Student: The target is a YozE SAM-like domain-containing protein from Sphingomonas.

Target sequence: MPFGKWITTQRDRGDWVDGIADAARADRTFPKNGDPEAVRKHLRSQQADGDAFAAIDDAESEWMSL

Starting antibody Fv: VH: DVQLVESGGGLVQPGGSRKLSCSASGFTFKNRAMHWVRQAPEKGLEWVAYISISGSRIYYADTVKGRFTISRDDPKNTLFLQMTSLRSEDTAMYYCVRIIYGYSKPDQFFWGQGTTLTVSS VL: DIVMTQATSSVPVTPGESVSISCRSSKSVKLGFGISYLYWFLQRPGQSPQLLIYRVSNRASGVPDRFSGSGSGTAFTLTISRLEAEDVGVYYCMQRFSRSLTFGAGTKLELK

Predicted starting complex, target first:
Amino acid sequence: MPFGKWITTQRDRGDWVDGIADAARADRTFPKNGDPEAVRKHLRSQQADGDAFAAIDDAESEWMSL
Amino acid sequence: DVQLVESGGGLVQPGGSRKLSCSASGFTFKNRAMHWVRQAPEKGLEWVAYISISGSRIYYADTVKGRFTISRDDPKNTLFLQMTSLRSEDTAMYYCVRIIYGYSKPDQFFWGQGTTLTVSS
Amino acid sequence: DIVMTQATSSVPVTPGESVSISCRSSKSVKLGFGISYLYWFLQRPGQSPQLLIYRVSNRASGVPDRFSGSGSGTAFTLTISRLEAEDVGVYYCMQRFSRSLTFGAGTKLELK
Repeated sequence: MPFGKWITTQRDRGDWVDGIADAARADRTFPKNGDPEAVRKHLRSQQADGDAFAAIDDAESEWMSL
Repeated sequence: DVQLVESGGGLVQPGGSRKLSCSASGFTFKNRAMHWVRQAPEKGLEWVAYISISGSRIYYADTVKGRFTISRDDPKNTLFLQMTSLRSEDTAMYYCVRIIYGYSKPDQFFWGQGTTLTVSS
Repeated sequence: DIVMTQATSSVPVTPGESVSISCRSSKSVKLGFGISYLYWFLQRPGQSPQLLIYRVSNRASGVPDRFSGSGSGTAFTLTISRLEAEDVGVYYCMQRFSRSLTFGAGTKLELK
């Protein structure tokens, strides 16, 4: 599963990935077929804060372990 | 039913050590970040510690940093708080807390019943 | 670091009145895409805290509509209309910042 799509499936984690996933599900422009860098580029264009990028780092580590 | 049950409290002398446990049931424990929150007698709530889903991110309140260690045993559905160099100001009811951030549902907080630590001579 | 301030520690109340409780943060915290994770809890004697309001203004499941939350930036308010005797207890605001939680000191509502 591409990283972008995998993010959209994340729910009820109790961490910051929940917020990113909620935003991604409502965003038609979110790079669902993208890799972690595509997602980071998207978040930069949305002016996401530094905690959002820390959440993506955590999520990427989990996704790579699948 | 989500249940969180804290244990391991009791009376401890200043400078002593104690390990608190939180047994979790009714949810997939390994897929959840967890918190410890405490409340001193007749005082407000104070966040103590956080542990991420994988245990790779751990954060502490400044008041306990260097003395307390949060950990998890996912196969046993158990959260821990190892406390050392205990002080009288660590006397409190200790809660483990699980949070759900909903997408189409309300946010939820699940609190245990708490376990009391008393640090006294 | 965020400091949450509830300037009023105790408010004597009478059933039927409307009561507002204030909470201020030392700085504006919006996470993700502009979301303030500001919460209100009620703690009755001998009980664990009960969530009333999440993300500033949303009532938690089972919370009566006499409870409402408002605010933005650094200033937040919980309002209880037509207060009932069961509403007494200590009210805490809490703001989530990244992986930590910061509580206000609490505001106690007690019957006159």

Every structure and binding change here is a computational prediction rather than an observation.

Numbering sequentially along each chain, what does VH Tyr103Leu + VL Tyr37His do?

Tutor: Computed binding goes up. VH Leu103 rests against target Asp22 and VL His37 against target Trp16, just as the tyrosines did. Elsewhere, VH Arg57 and VL Arg99 gain hydrogen bonds to the target backbone at Asp57 and Ala54, so the smaller side chains may let the Fv settle more snugly. This becomes the working design.

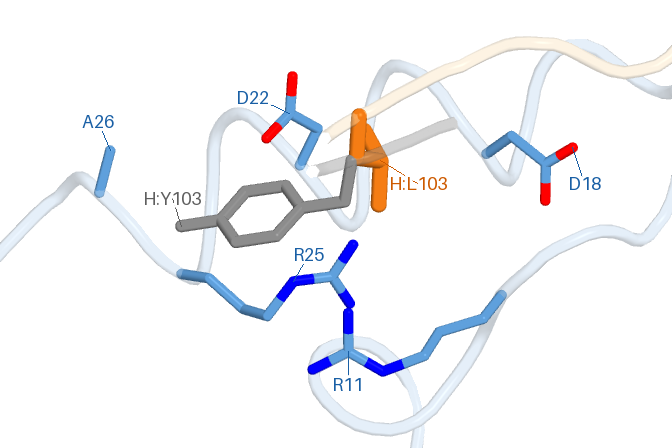
VH Tyr103Leu near target Asp22, with the old side chain gray, the new one orange and target residues blue. The close-ups each come from a single predicted structure, whose polar contacts are dashed; the text follows the consensus of the predictions, so the two can differ.

Student: What about VH Leu103Phe + VL Gly32Asn?

Tutor: It underperforms in silico and is dropped. VH Phe103 keeps the contact with target Asp22 and adds a backbone hydrogen bond, while VL Asn32 lies against target Trp16, which the glycine only grazed. These apparent gains don't explain the decline.

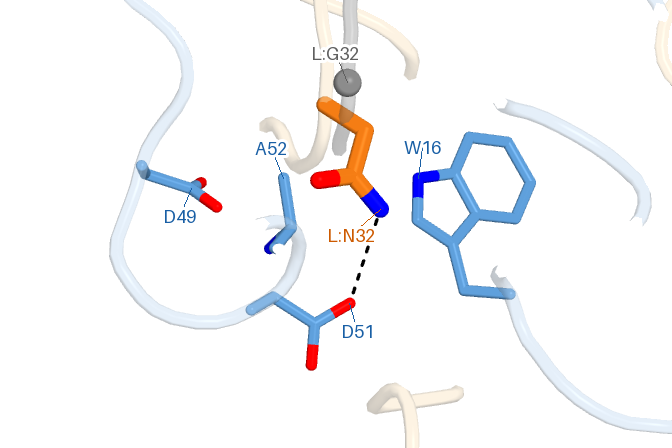
VL Gly32Asn with target Trp16, Asp49, Asp51 and Ala52.

Student: And VH Arg32Tyr + VL Gly32Phe?

Tutor: It is predicted to bind far worse, so the working design stays. VH Arg32 lay against target Asp12 and hydrogen-bonded to its backbone, while VL Gly32 made little contact. Losing a positive charge beside an aspartate could hurt, but the mutant has no reliable pose, and neither edit can be singled out.

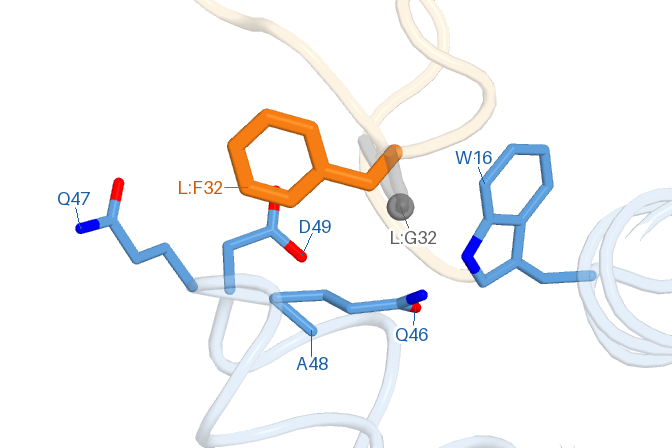
VL Gly32Phe laid onto the working design's pose, near target Trp16, Gln46 and Asp49.

Student: How does VH Tyr50Ile + VH Tyr101Gln + VL Leu31Ile + VL Arg96Trp fare?

Tutor: Predicted binding is essentially unchanged. VH Gln101 only brushes target Trp16, where the tyrosine packed, and VH Ile50 loses a faint contact with target Asp15. However, VL Trp96 covers both target residues better than the arginine did, and VL Ile31 stays on Trp16. Gains and losses may cancel, and the edits aren't kept.

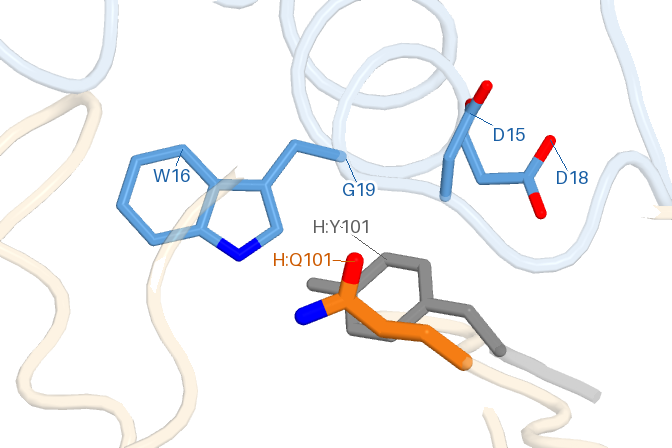
VH Tyr101Gln beside target Asp15, Trp16, Asp18 and Gly19.

Student: What happens with VH Asn31Asp + VH Ile99Ser + VL Phe33Ser + VL Arg96Ser?

Tutor: Computed binding drops sharply, and the mutant is discarded. With no dependable pose, only the old contacts offer clues. VL Phe33 sat against target Ala23, Leu43 and Gln46, a largely nonpolar patch that serine would struggle to cover. The other three touched lightly, though the edits also add negative charge and remove positive charge near an acidic surface.

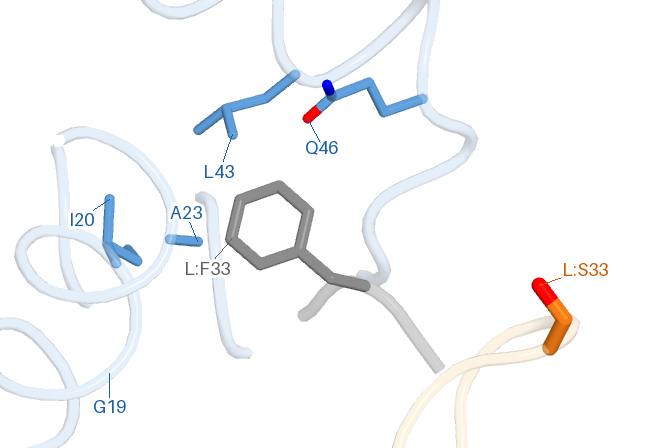
VL Phe33Ser laid onto the working design's pose, near target Ala23, Leu43 and Gln46.

Student: What does VH Ile53Pro + VH Gly102Ser give?

Tutor: Predicted binding is greatly improved. In CDR-H2, Pro53 keeps the isoleucine's contact with target Arg13 and also reaches target Asp15. In CDR-H3, Ser102 hydrogen-bonds to target Asp22, where glycine had no steady contact. VH Ser54 now meets target Glu62, and VH Tyr59 bonds to target Asp58. Both edits may restrain their loops in useful shapes, and both join the working design.

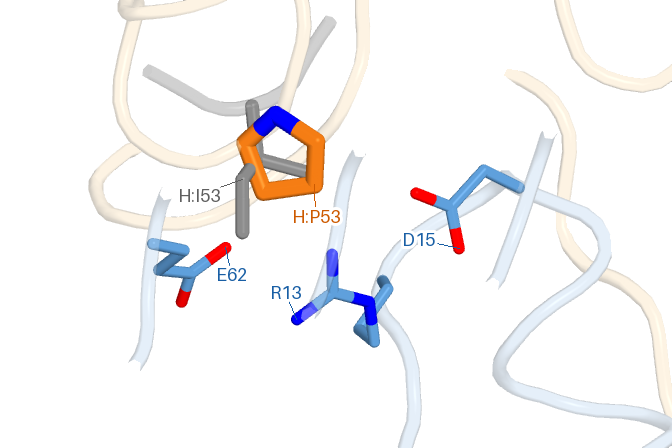
VH Ile53Pro with target Arg13, Asp15 and Glu62.

Student: How about VH Tyr101Ser + VL Phe97Leu?

Tutor: This mutant is predicted to bind worse and is set aside. The VH Tyr101 ring lay against target Trp16 and Gly19, whereas serine just skims target Asp18. VL residue 97 touches only lightly either way, and VL Ser98 loses a hydrogen bond to the target Trp16 backbone. Weaker contact around that tryptophan is a plausible cause.

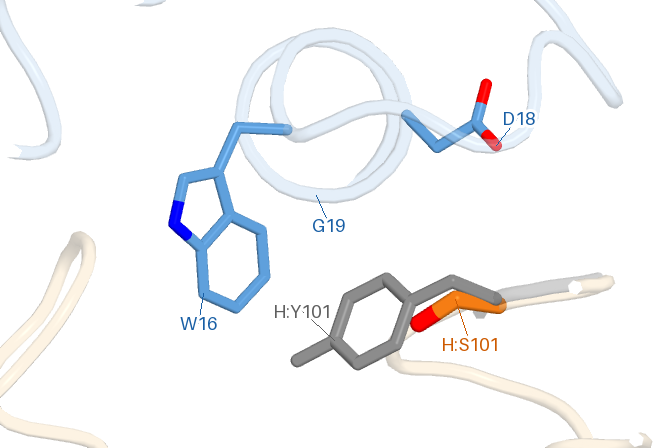
VH Tyr101Ser near target Trp16, Asp18 and Gly19.

Student: What comes of VH Ala33Ser + VH Ile100Thr + VH Ser104Asp + VL Gly32Phe?

Tutor: It outperforms the working design in silico and replaces it. VL Phe32 keeps glycine's backbone hydrogen bond to target Asp49 and fills the space by target Trp16, Gly19, Ile20 and Ala52, a nonpolar surface suited to a ring. VH Ser33 retains its backbone pairing with target Arg13 and adds hydrogen bonds to the target backbone at Arg13 and Gly14. VH Thr100 and Asp104 make little or no contact. The credit can't be divided, but VL Gly32Phe, earlier paired with VH Arg32Tyr, is evidently acceptable here.

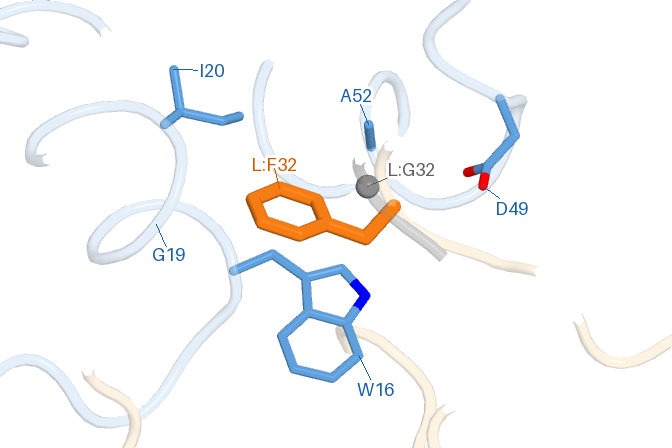
VL Gly32Phe among target Trp16, Gly19, Ile20, Asp49 and Ala52.

Student: And VH Pro53Leu + VL Phe32Val?

Tutor: Computed binding goes down steeply, so neither is kept. Of the phenylalanine's contacts, VL Val32 holds only target Ile20, and the backbone bond to target Asp49 is gone. VH Leu53 still meets target Arg13 and adds target Glu62, but lacks proline's rigidity. Valine is probably too short for its patch, though either edit could contribute.

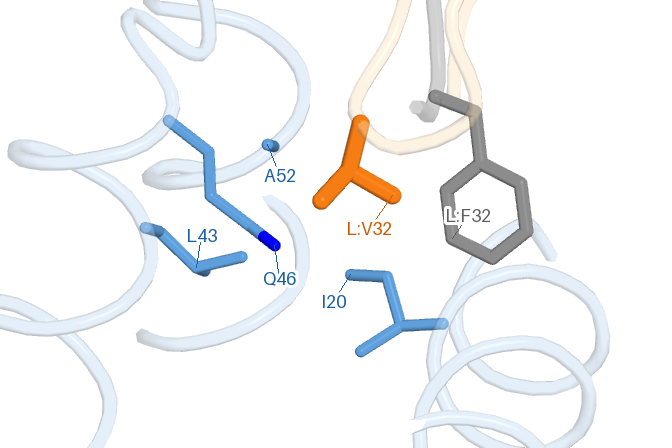
VL Phe32Val near target Ile20, Leu43, Gln46 and Ala52, with the old binder laid onto the new pose.

Student: What is predicted for VH Asn31Trp + VH Tyr101Phe?

Tutor: Much weaker predicted binding, and the working design stands. VH Trp31 only grazes target Asp12 and Arg13, as asparagine did. VH Phe101 stays on target Trp16 and Gly19 but, lacking the hydroxyl, loses target Asp18. VL Phe97 and Ser98 also lose contacts with target Asp51. These modest changes don't fully account for so large a drop.

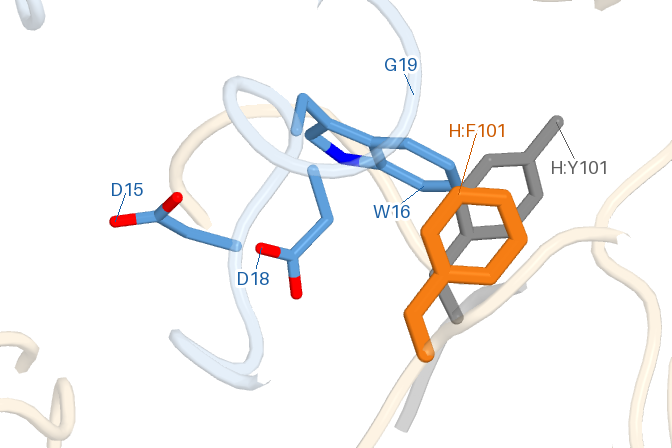
VH Tyr101Phe with target Asp15, Trp16, Asp18 and Gly19.

Student: How does VH Tyr50Asn + VL Phe33Val do?

Tutor: It underperforms badly in silico and is dropped. VH Tyr50 hydrogen-bonded to target Asp15, and VL Phe33 lightly touched target Gln46. Neither shorter replacement holds a steady contact, and VH Ser33 loses its added bonds to the target backbone. The rings may supply reach and help support neighboring loops.

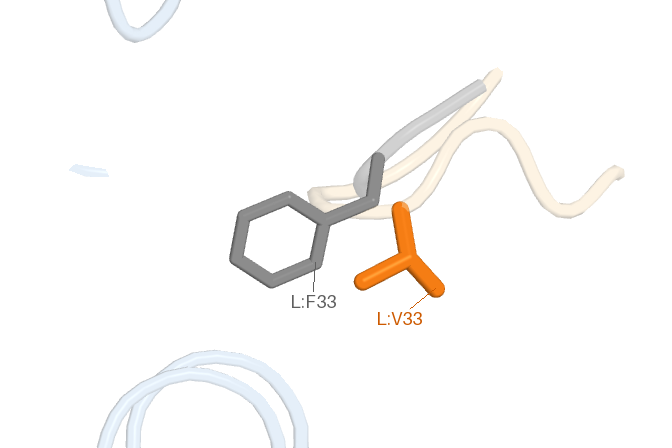
VL Phe33Val, with the old binder laid onto the new pose and no target residue close enough to draw.

Student: What about VH Tyr59Trp + VL Arg96Lys?

Tutor: Predicted binding is reduced, so these aren't carried forward. VH Tyr59 both packed and hydrogen-bonded with target Asp58, which tryptophan scarcely reaches. VL Arg96 bonded to the target Gly14 backbone and lay against target Trp16, while lysine only brushes them. Lysine keeps the charge, but presumably lacks a flat group to lay against the tryptophan.

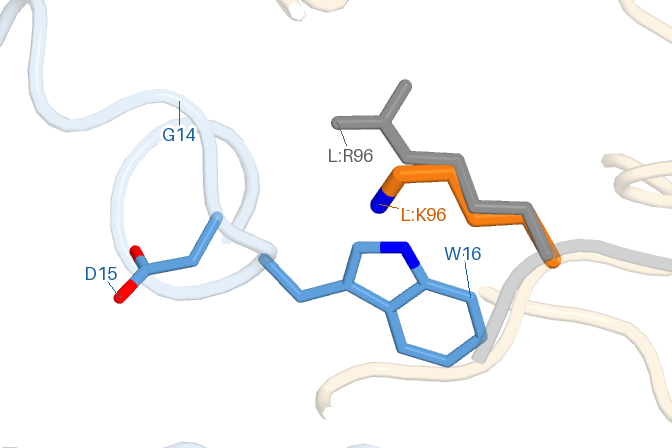
VL Arg96Lys beside target Gly14, Asp15 and Trp16.

Student: And VH Tyr50Ala + VL Leu31Val + VL Gly34Ala + VL Phe97Leu?

Tutor: This one is predicted to bind much worse and is discarded. VH Ala50 cannot make the tyrosine's hydrogen bond to target Asp15. VL Val31 and Leu97 give up their predecessors' packing against target Asp51, and VL Ser98 loses its backbone bond there. VL residue 34 has no steady contact before or after. Shrinking three side chains likely leaves gaps.

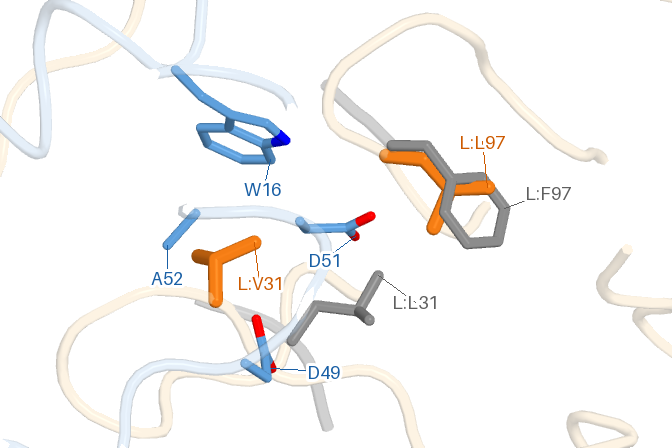
VL Leu31Val and VL Phe97Leu near target Trp16, Asp49, Asp51 and Ala52.

Student: What do VH Ser56Val + VL Leu31Ile do?

Tutor: Computed binding rises. VH Val56 sits against target Ser61 and Glu62, which serine barely reached. VL Ile31 keeps leucine's contact with target Asp51 and adds target Trp16. Hydrogen bonds from VH Ser33 to target Gly14 and VL Ser98 to target Asp51 are lost, so closer packing seems to outweigh them. This is the new working design.

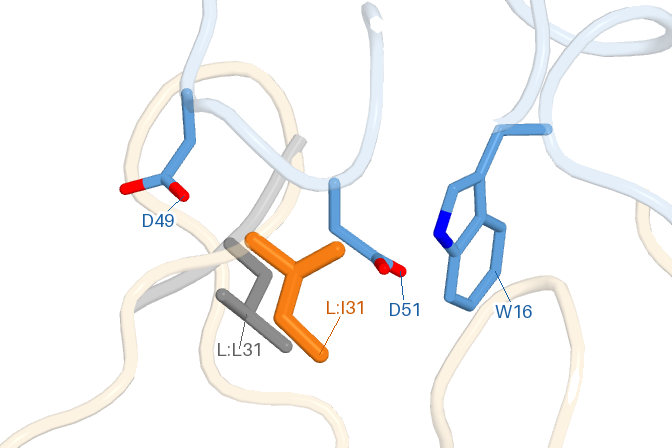
VL Leu31Ile with target Trp16, Asp49 and Asp51.

Student: How does VL Ile31Arg + VL Arg96Ser compare?

Tutor: It underperforms in silico, and the working design remains. Despite the nearby aspartates, VL Arg31 finds no steady partner, whereas isoleucine touched target Trp16 and Asp51. VL Ser96 loses arginine's bond to the target Gly14 backbone and only grazes Trp16. Shape seems to matter more here than simply offering an opposite charge.

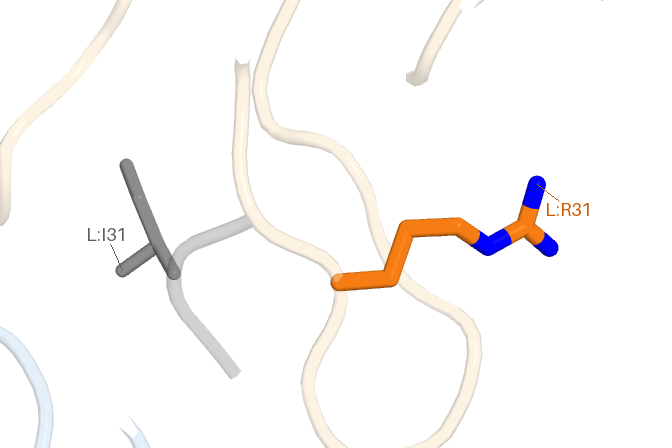
VL Ile31Arg, with the old binder laid onto the new pose and no target residue near enough to show.

Student: What about VL Ile31Asp + VL Ser98Gly?

Tutor: Predicted binding is strongly reduced, so both are rejected. VL Asp31 loses isoleucine's contacts with target Trp16 and Asp51, and may be repelled by the latter. VL Ser98 lay against target Trp16 and Ala55 with a backbone bond to Asp51, but glycine keeps only a faint touch on Trp16. Its flexibility may also loosen CDR-L3.

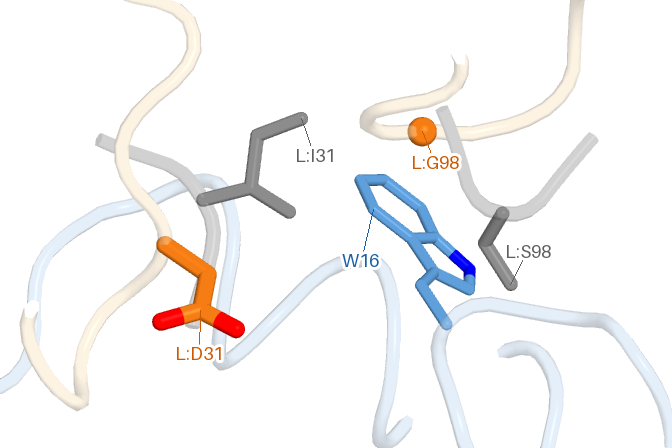
VL Ile31Asp and VL Ser98Gly near target Trp16, with the old binder laid onto the new pose.

Student: And VH Arg32Asn + VL Phe97Gly?

Tutor: Computed binding falls a long way, and the edits aren't kept. VH Asn32 loses arginine's packing and hydrogen bond at target Asp12. VL Gly97 gains a backbone bond to target Trp16 but gives up the ring's contact with target Asp51. VH Ser54, Arg57 and Tyr59 also lose contacts along the target helix from Asp58 to Glu62, suggesting a wider shift.

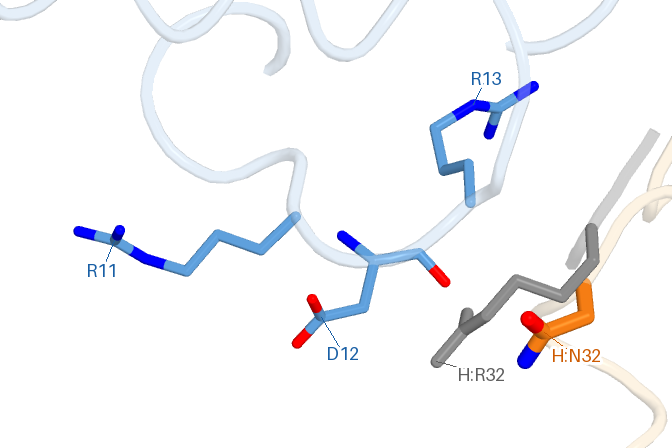
VH Arg32Asn beside target Arg11, Asp12 and Arg13.

Student: Which design comes out best overall?

Tutor: The working design carrying VH Ala33Ser + Ile53Pro + Ser56Val + Ile100Thr + Gly102Ser + Tyr103Leu + Ser104Asp and VL Leu31Ile + Gly32Phe + Tyr37His. It is predicted to bind far better than the start, with a confidently modelled interface.

Its sequence: VH: DVQLVESGGGLVQPGGSRKLSCSASGFTFKNRSMHWVRQAPEKGLEWVAYISPSGVRIYYADTVKGRFTISRDDPKNTLFLQMTSLRSEDTAMYYCVRITYSLDKPDQFFWGQGTTLTVSS VL: DIVMTQATSSVPVTPGESVSISCRSSKSVKIFFGISHLYWFLQRPGQSPQLLIYRVSNRASGVPDRFSGSGSGTAFTLTISRLEAEDVGVYYCMQRFSRSLTFGAGTKLELK

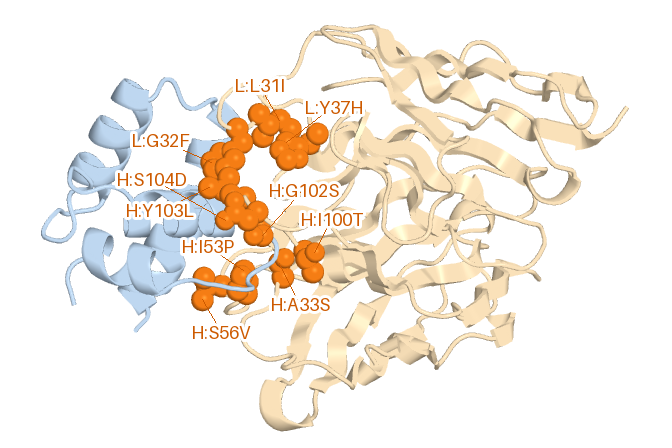
The final complex, with the target pale blue, the binder pale orange and side chains that differ from the start as orange spheres.

Student: So what does this target want from a binder?

Tutor: The predictions favor close packing around target Trp16, supplied by VH Tyr101 and VL Ile31, Phe32, His37, Arg96 and Ser98. That means a branched hydrophobic residue at VL 31, a ring at VL 32 and a long, flat-ended side chain at VL 96. Beside them, VL Phe33 and Phe97 meet target Gln46 and Asp51, and VH Leu103 covers target Gly19, Asp22 and Ala23.

At the target loop around Asp12 and Arg13, they favor backbone hydrogen bonds from VH Arg32 and Ser33, with compact VH Pro53 alongside. Target Asp58 takes salt bridges from VH Arg57 and VL Arg99 and a hydrogen bond from VH Tyr59, while small VH Ser54 and Val56 fit by target Glu62.

They disfavor charge at VL 31, glycine at VL 97 or 98, replacing VH Arg32, and generally trimming the interface rings at VH 50 and 101 or VL 32, 33 and 97 without making up the contact elsewhere. Every mutant combines edits, so these preferences for individual positions remain inferences.